# A nanobody against a LytTR family transcriptional regulator

Target, a LytTR family transcriptional regulator sequence from Bacteroidota: MPQSIVLHTISETHIVRVQDIIYCKGDGPYTFFNLVNGKHLLVSKPLKHYEEILAAPWFLRTHQSYLVNKNYVEKIARSEYLVLKNNEEIPVSSRRKNYILNALAAL

Starting nanobody: DVQLQESGGGLVQAGGSLRLSCAASGSILSLEMVGWWRQAPGKEREFVARIIIGRDIKLADSVKGRFTISIDSAENTLALQMNRLKPEDTAVYYCFALRGRSYWGQGTQVTVSS

Predicted structure:
């Protein structure tokens, strides 16, 4: 897995350290990157593209629309959503509950 | 840094229409995305509609066929035309913009009476 990735937004090209990615949210052909320090980037590539680049062990596909960096997970609530260190709540799909619980237990 | 100001909210009877506007401090066409989210009392903020600049428009399923999102480039405003309003549309409506960071307006109240 690379230490940095290149993200092309409509206005700029960003070189982003993988450790600075909190989570990604998919929206059809687009992916929103939520980064540290309040940065948010929009790229015209689907979430699956980034799931392949940012594969395990550090990122979990918790939901069809979410790819989450394990290092920013604070807790899992009622096995239905993750609470991140920035207090954001990320859904965990019912099909993925056991996979996510096992991946978090291995930390 | 983008400043956003909503207007056009108010009280309307079910079946009626409202048009929301959002003025931006810089050129809307230079942004990456603009849109509308809403929040009813006691509920999470939810997506309503967005424009990815130069690309496409998406509306939430609950408002498709009733709401239209558009940009008036001459006035530099984002609009939400809301038709056939239902009591379930009652919420504070927030203008949203994205350019490296997320920017939110302060919101405008829409109340749909039955």
């Amino acid at each position: 897995m690379p230490q940095s990735i290149v993200l092309h937004t409509i206005s700029e090209t960003h070189i982003v350290r993988v450790q600075d990615i909190i989570y990604c949210k998919g929206d059809g052909p687009y992916t929103f990157f939520n980064l540290v320090n309040g940065k948010h980037l929009l790229v015209s590539k689907p979430l699956k593209h980034y799931e392949e680049i940012l594969a395990a062990p550090w990122f979990l596909r918790t939901h069809q629309s979410y790819l989450v960096n394990k290092n920013y997970v604070e807790k899992i609530a009622r096995s239905e959503y993750l609470v991140l260190k920035n207090n954001e709540e990320i859904p965990v799909s019912s099909r993925r509950k056991n996979y996510i619980l096992n991946a978090l237990a291995a930390l | 840094d983008v400043q956003l100001q909503e207007s056009g909210g108010g009280l309307v009877q079910a079946g009626g229409s409202l048009r929301l506007s959002c003025a931006a401090s810089g050129s809307i066409l230079s942004l990456e995305m603009v849109g509308w989210w809403r929040q009813a009392p006691g509920k999470e903020r939810e997506f309503v509609a967005r424009i990815i600049i130069g690309r496409d428009i998406k509306l939430a399923d609950s408002v498709k066929g009733r709401f239209t999102i558009s940009i008036d480039s001459a006035e530099n405003t984002l609009a939400l035309q809301m038709n056939r309003l239902k009591p379930e549309d009652t919420a504070v409506y927030y203008c949203f913009a994205l350019r490296g960071r997320s920017y939110w307006g302060q919101g405008t109240q829409v109340t749909v009476s039955s």

The site combined a strand surface of the target, bearing Asp27, Tyr30, Phe32 and Lys39 to Leu42, with loops at Thr9 to Glu12, Asn37 to Gly38, and Ser44. All three of the nanobody's complementarity-determining regions (CDRs) reached it. CDR1 met the Thr9 loop and Phe32, and CDR3 ran beside His40. In CDR2, Ile52 rested against the target's Tyr30 and Leu42, while Arg50 and Lys58 formed salt bridges with its Asp27.

Every structure and binding effect described here was computed, and none has been tested experimentally. Residues are numbered sequentially along each chain, not by an antibody scheme. Each mutant was made from the best design so far, the current lead, and compared with it.

## CDR2 at Tyr30 and Ser44

The first mutant combined R55K and D56A. Binder Arg55 had hydrogen-bonded to target Ser44, and binder Asp56 had both leaned on and hydrogen-bonded to target Tyr30. The predicted effect on target engagement was a large reduction, with no reliable binding arrangement. Alanine cannot accept a side-chain hydrogen bond and lysine is shorter than arginine, but either replacement could have been responsible.

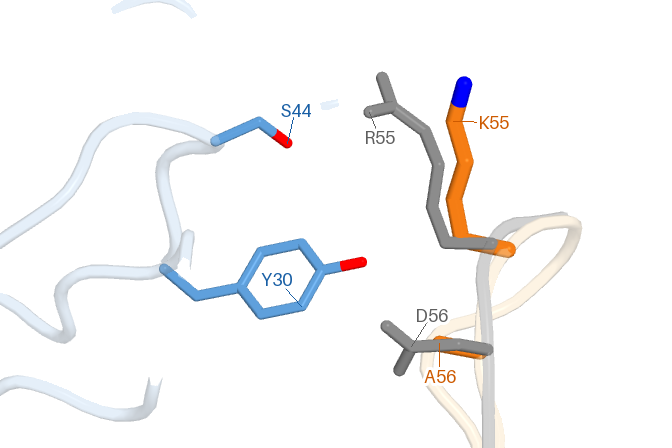
R55K and D56A near target Tyr30 and Ser44, laid onto the earlier pose, with old side chains gray, new ones orange and target residues blue. Throughout, dashed lines are the polar contacts of just the one model drawn; the discussion ignores those that don't recur across predictions.

## CDR3 along the His40 strand

R101N replaced an arginine that hydrogen-bonded to the backbone of target Asn37. By the model's reckoning, this mutant was a much weaker binder than the current lead. Its position on the target was uncertain. Asparagine can also donate hydrogen bonds, but was probably too short to reach this loop.

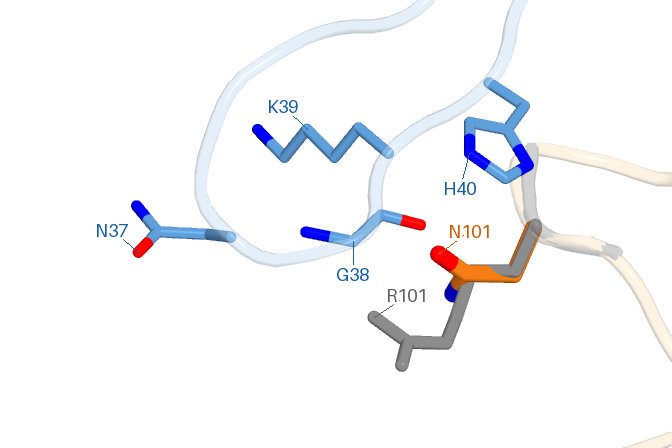
R101N, overlaid on the earlier pose, with target Asn37 to His40.

G100Y was made where the binder's backbone hydrogen-bonded to the backbone of target His40. The predicted outcome was a steep decline in binding, and no dependable pose emerged. Such pairing brings two chains close together, which may have left little room for a ring.

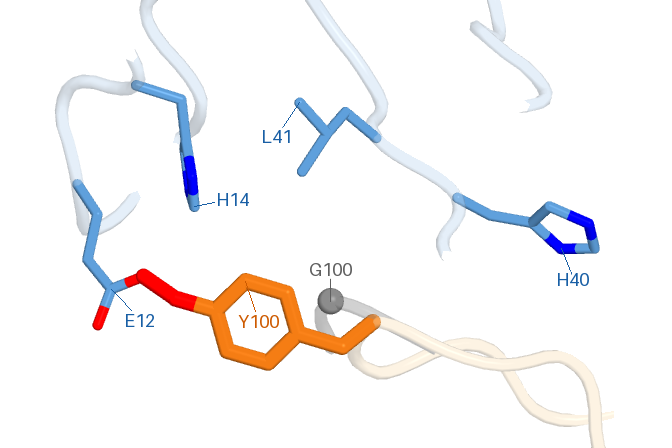
G100Y with target Glu12, His14, His40 and Leu41.

R99E reversed the charge of a residue that only grazed target Ser11. Affinity was estimated to be far lower than that of the current lead, and the mutant could not be placed with confidence. So slight a contact did not explain the loss, although repulsion from the neighboring target Glu12 was a possibility.

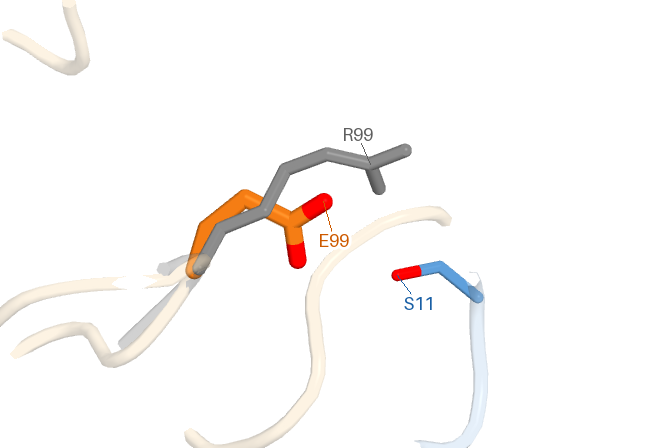
R99E beside target Ser11, overlaid on the earlier pose.

L98N exchanged a leucine that lay against target Phe32 and His40. Predicted engagement fell sharply, leaving no well-defined complex. Asparagine is close to leucine in size but polar, so this ring-lined patch probably called for a hydrophobic partner.

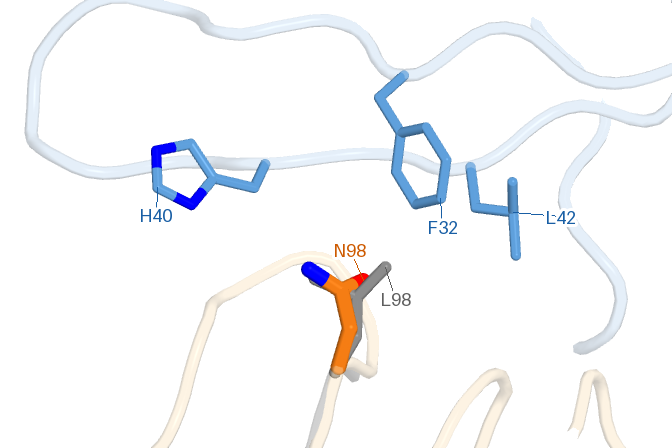
L98N, overlaid on the earlier pose, with target Phe32, His40 and Leu42.

## CDR1 and CDR3 together

E32I was paired with S102T. Binder Glu32 had hydrogen-bonded to target Thr9 and Ser11, and binder Ser102 to target His40. The model rated this mutant a far weaker binder and gave it no trustworthy pose. Isoleucine removed the carboxylate facing the polar loop, whereas threonine kept a hydroxyl. That made E32I the likelier cause, though it was not tested alone.

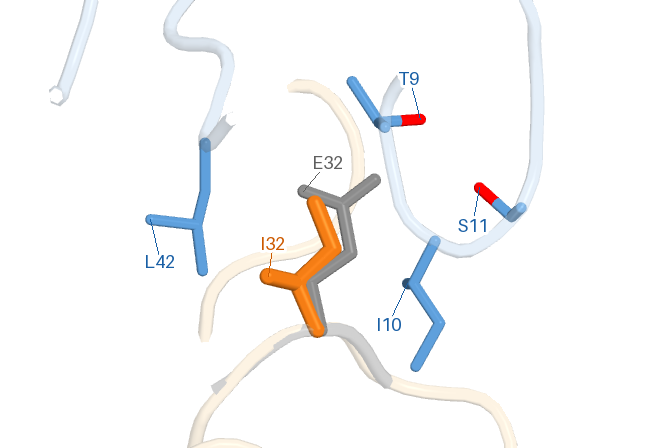
E32I, overlaid on the earlier pose, with target Thr9, Ile10, Ser11 and Leu42.

Another mutant joined M33I and R101Y, altering the methionine that touched target Phe32 and the arginine that reached target Asn37. Computed binding declined greatly, and the binder's placement was unresolved. Isoleucine, branched near the backbone, may fit against a ring less readily than flexible methionine, but this pair could not separate the two effects.

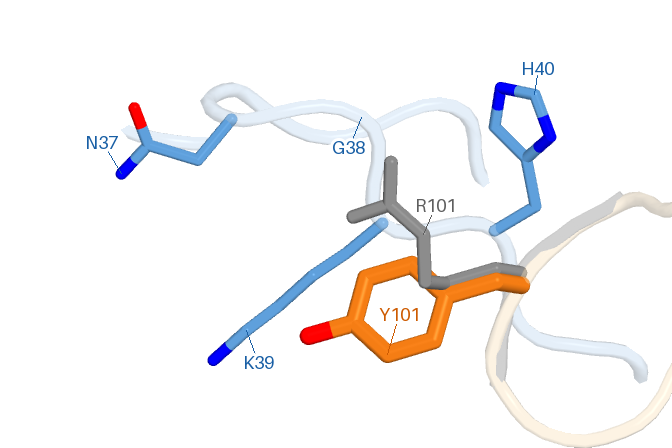
R101Y, overlaid on the earlier pose, with target Asn37 to His40.

## CDR2 beside Ile10

I53N replaced an isoleucine that made only marginal contact with target Ile10. The mutant's affinity was estimated to be higher than that of the current lead. Asn53 settled more fully against Ile10. A polar amide may have suited this position, near target Tyr30 and Ser44, although the contact alone did not establish why. I53N was carried forward.

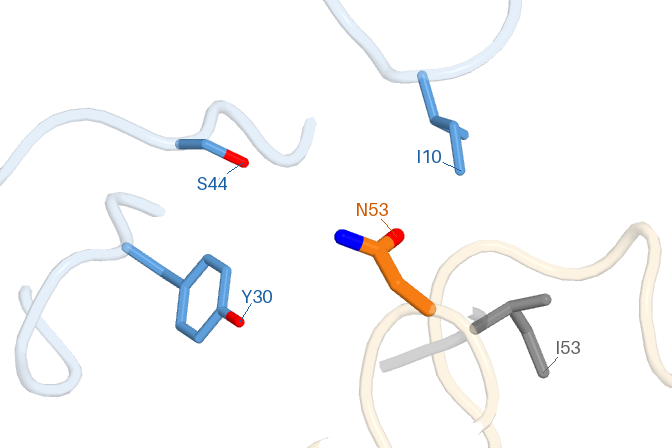
I53N with target Ile10, Tyr30 and Ser44.

## CDR3 and the surface from Phe32 to His40

R101F changed an arginine that, in the current lead, merely brushed target Asn37, Gly38 and His40. Predicted target engagement improved. Phe101 lay against target Gly38 and Lys39. Glycine leaves the backbone exposed and lysine has a long hydrocarbon stem, so together they plausibly offered a shelf for the ring. Removing a positive charge beside Lys39 may also have helped. This mutant, with I53N and R101F, became the current lead.

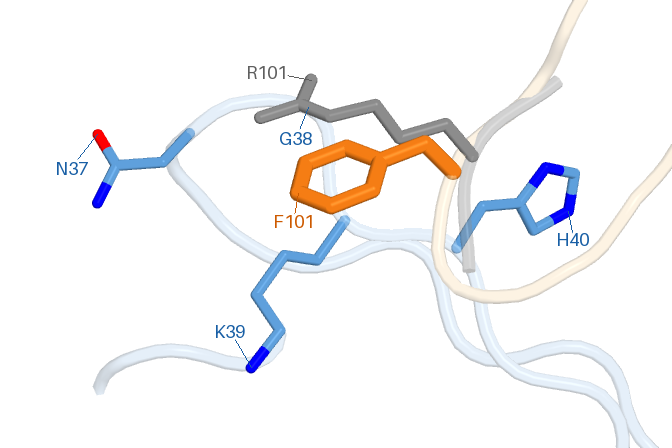
R101F with target Asn37, Gly38, Lys39 and His40.

F101G removed the ring that covered target Gly38 and Lys39. By the model's reckoning, the mutant bound far more weakly, without a settled pose. Glycine left nothing to cover that surface and may also have loosened the loop.

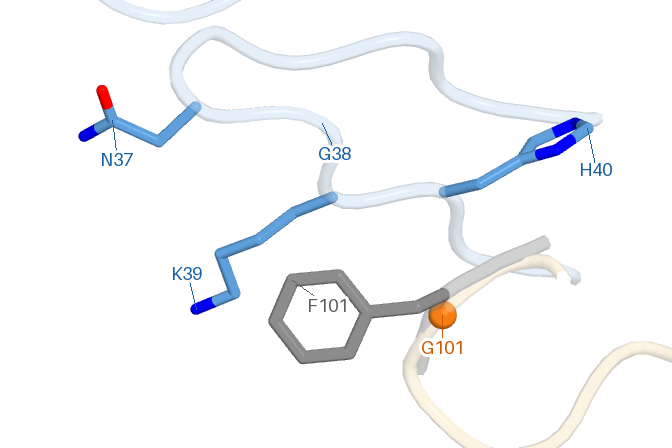
F101G, overlaid on the earlier pose, with target Asn37 to His40.

F101S put a small polar side chain in place of the same ring. The predicted outcome was a large decline in binding. Ser101 hydrogen-bonded to the backbone of target Gly38, but this apparently could not make up for the broad contact lost.

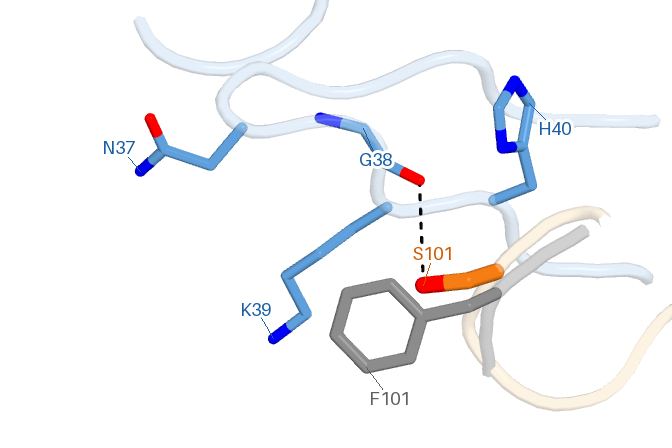
F101S with target Asn37 to His40.

M33W and L98Y enlarged two binder residues that both touched target Phe32, with Leu98 also meeting His40. Estimated affinity was far below that of the current lead, and no convincing complex was obtained. Two added ring systems may have overcrowded the patch, though neither replacement was assessed separately.

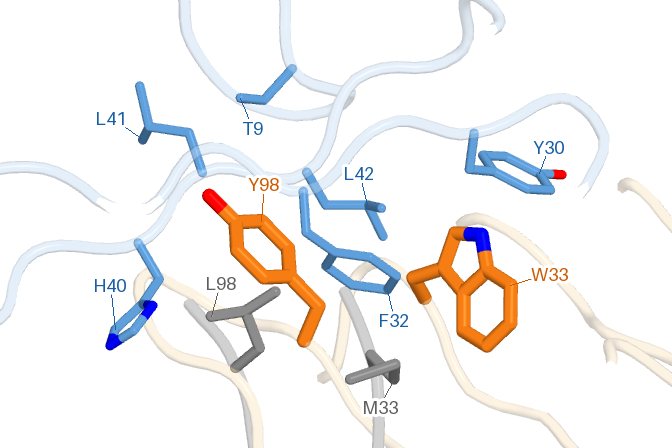
L98Y and M33W with target Thr9, Tyr30, Phe32, His40, Leu41 and Leu42.

F101Y added a hydroxyl to the ring lying on target Gly38 and Lys39. Predicted engagement was comparable to that of the current lead, which kept Phe101. Tyr101 touched the same residues, suggesting that the ring mattered and the hydroxyl added little. This also cast suspicion on M33I in the earlier M33I and R101Y mutant, although that design lacked Asn53.

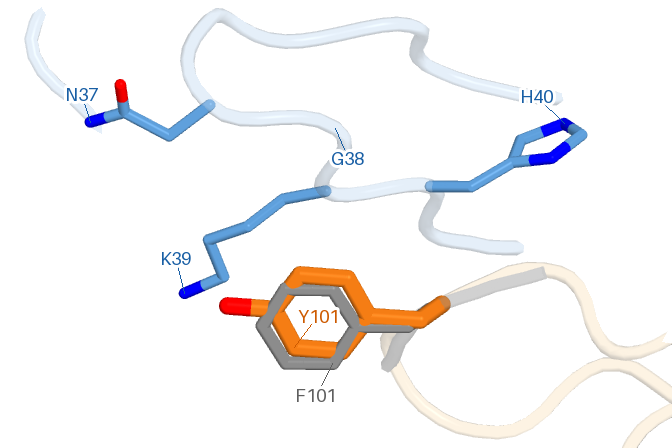
F101Y with target Asn37 to His40.

G100I introduced a branched side chain at the glycine paired with the backbone of target His40. The model judged this mutant a much weaker binder and could not position it reliably. As with tyrosine, added bulk or lost backbone freedom probably interfered with the close approach.

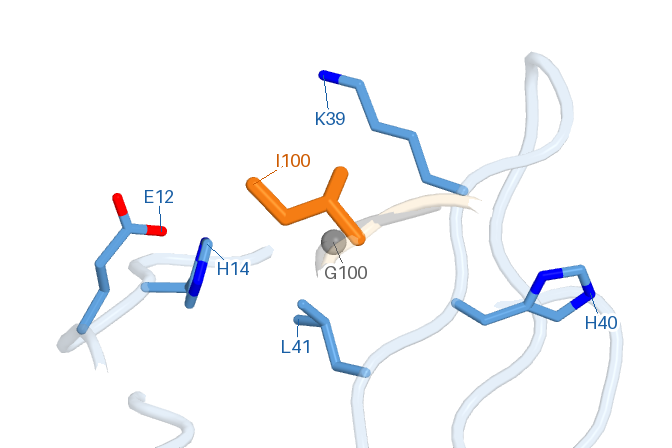
G100I with target Glu12, His14, Lys39, His40 and Leu41.

G100L placed leucine at the same backbone contact with target His40. Computed binding declined steeply. Leu100 kept the backbone hydrogen bond and touched target Lys39. Elsewhere, binder Asn53 gained a hydrogen bond to target Ser44, binder Arg99 formed a salt bridge with target Glu12, and binder Glu44 moved away from the like-charged target Glu89. However, binder Leu98 and Ser102 both lost their contacts with His40. The leucine seemed to fit only by shifting the interface, at a cost the new contacts did not repay.

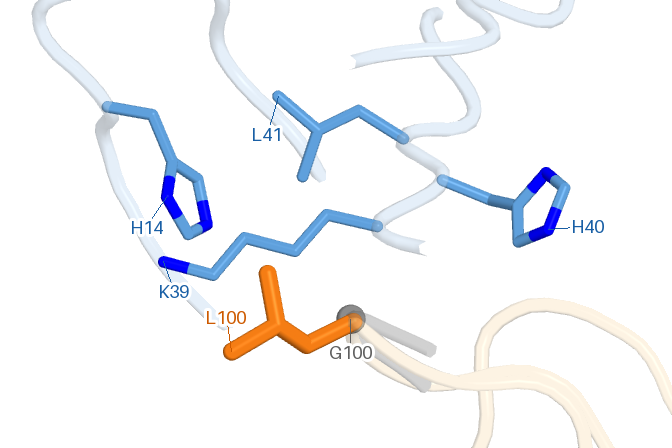
G100L with target His14, Lys39, His40 and Leu41.

## Contacts around Ser11 and His40

E32D was combined with S102K. In the current lead, binder Glu32 hydrogen-bonded to target Thr9 and Ser11 and touched Ile10, while binder Ser102 hydrogen-bonded to target His40. The mutant's affinity was estimated to be higher. Asp32 gave up Thr9, but bonded to both the side chain and backbone of Ser11 and nestled against Ile10 and Leu42. Lys102 lay along His40, and binder Glu44 was no longer near target Glu89. The shorter acid may have fitted the loop more snugly, but the gain could be credited only to the pair. Both replacements were kept.

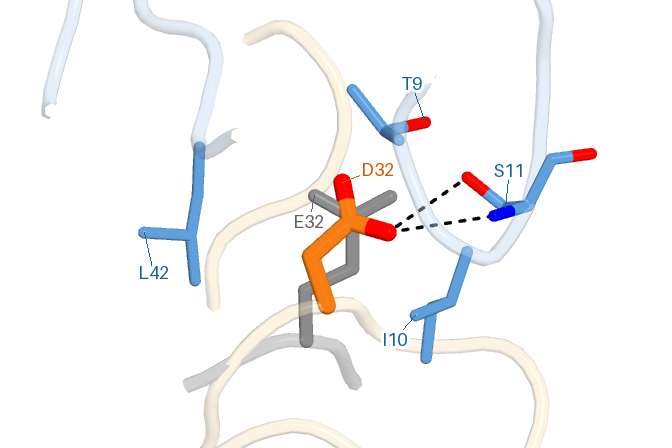
E32D with target Thr9, Ile10, Ser11 and Leu42.

K102Y exchanged the lysine resting on target His40 for an aromatic residue. Predicted engagement was about the same, and the current lead retained Lys102. Tyr102 also lay against His40, suggesting that either a hydrocarbon stem or a ring could serve and that the positive charge was dispensable.

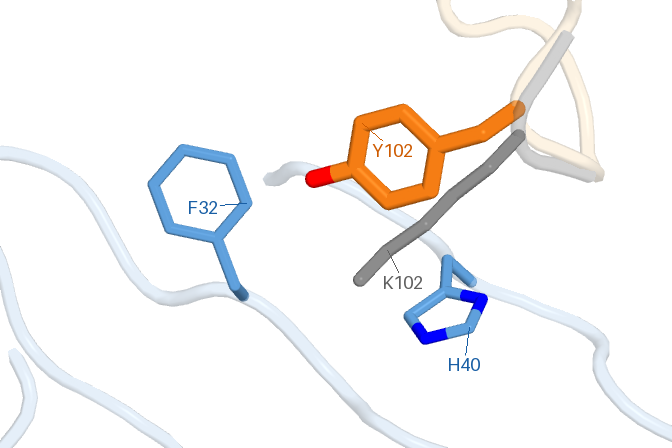
K102Y with target Phe32 and His40.

D32L was made together with G100Q. Binder Asp32 had bonded to target Ser11 and touched Ile10 and Leu42, while binder Gly100 had paired with the His40 backbone. By the model's reckoning, the mutant was a far weaker binder, with no credible pose. Losing the carboxylate or adding a side chain at position 100 could each have accounted for this.

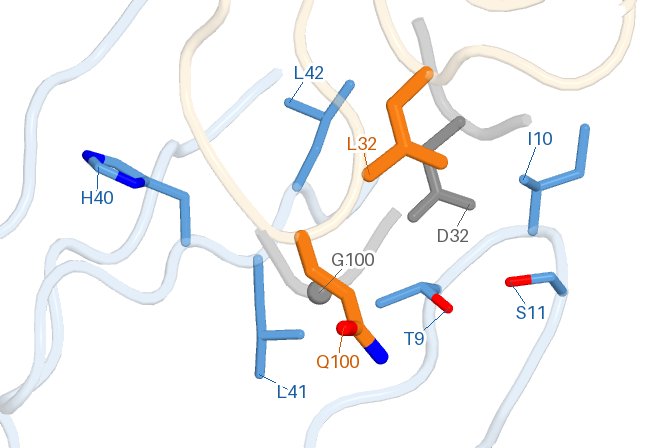
D32L and G100Q with target Thr9, Ile10, Ser11, His40, Leu41 and Leu42.

## The complete interface

The best design overall carried E32D, I53N, R101F and S102K: DVQLQESGGGLVQAGGSLRLSCAASGSILSLDMVGWWRQAPGKEREFVARIINGRDIKLADSVKGRFTISIDSAENTLALQMNRLKPEDTAVYYCFALRGFKYWGQGTQVTVSS

It was predicted to bind far better than the starting nanobody, although its modeled interface was only moderately certain. In that structure, binder Asn53 also hydrogen-bonded to target Ser44, Arg55 no longer did, and Arg99 rested against target Ser11.

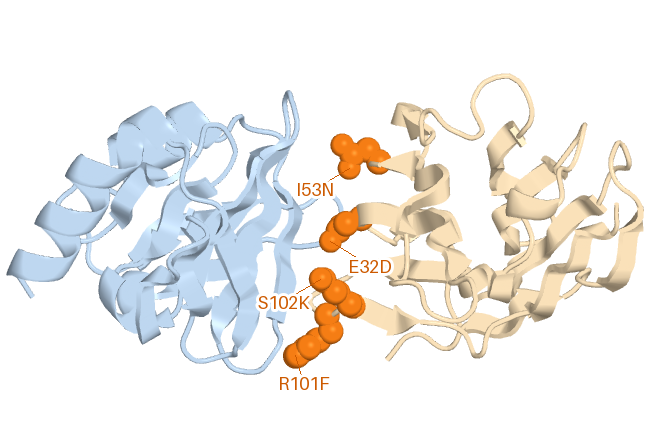
The final complex, with the target pale blue, the binder pale orange and the side chains that differ from the start as orange spheres.

The predictions favored a CDR3 held close to the target's His40 strand. This meant glycine at binder position 100, an aromatic ring at 101 to cover Gly38 and Lys39, and lysine or tyrosine at 102 against His40. Target Phe32 was best served by the medium-sized hydrophobic side chains of binder Leu98 and Met33, and Arg99 was preferred to glutamate.

Around target Ile10 and Ser11, the predictions favored asparagine at binder position 53 and an acid at 32, with aspartate supported only in combination with Lys102. Binder Ile52 and Asp56 met target Tyr30 in both the starting and final designs, and Arg50 and Lys58 paired with target Asp27, though none of these was varied alone.

The replacements to avoid, by these estimates, were added bulk at binder position 100, small residues at 101, a polar amide at 98 and a negative charge at 99. Hydrophobic residues at 32, isoleucine at 33, rings at 33 and 98, and R55K with D56A were also disfavored, but on evidence from double mutants only.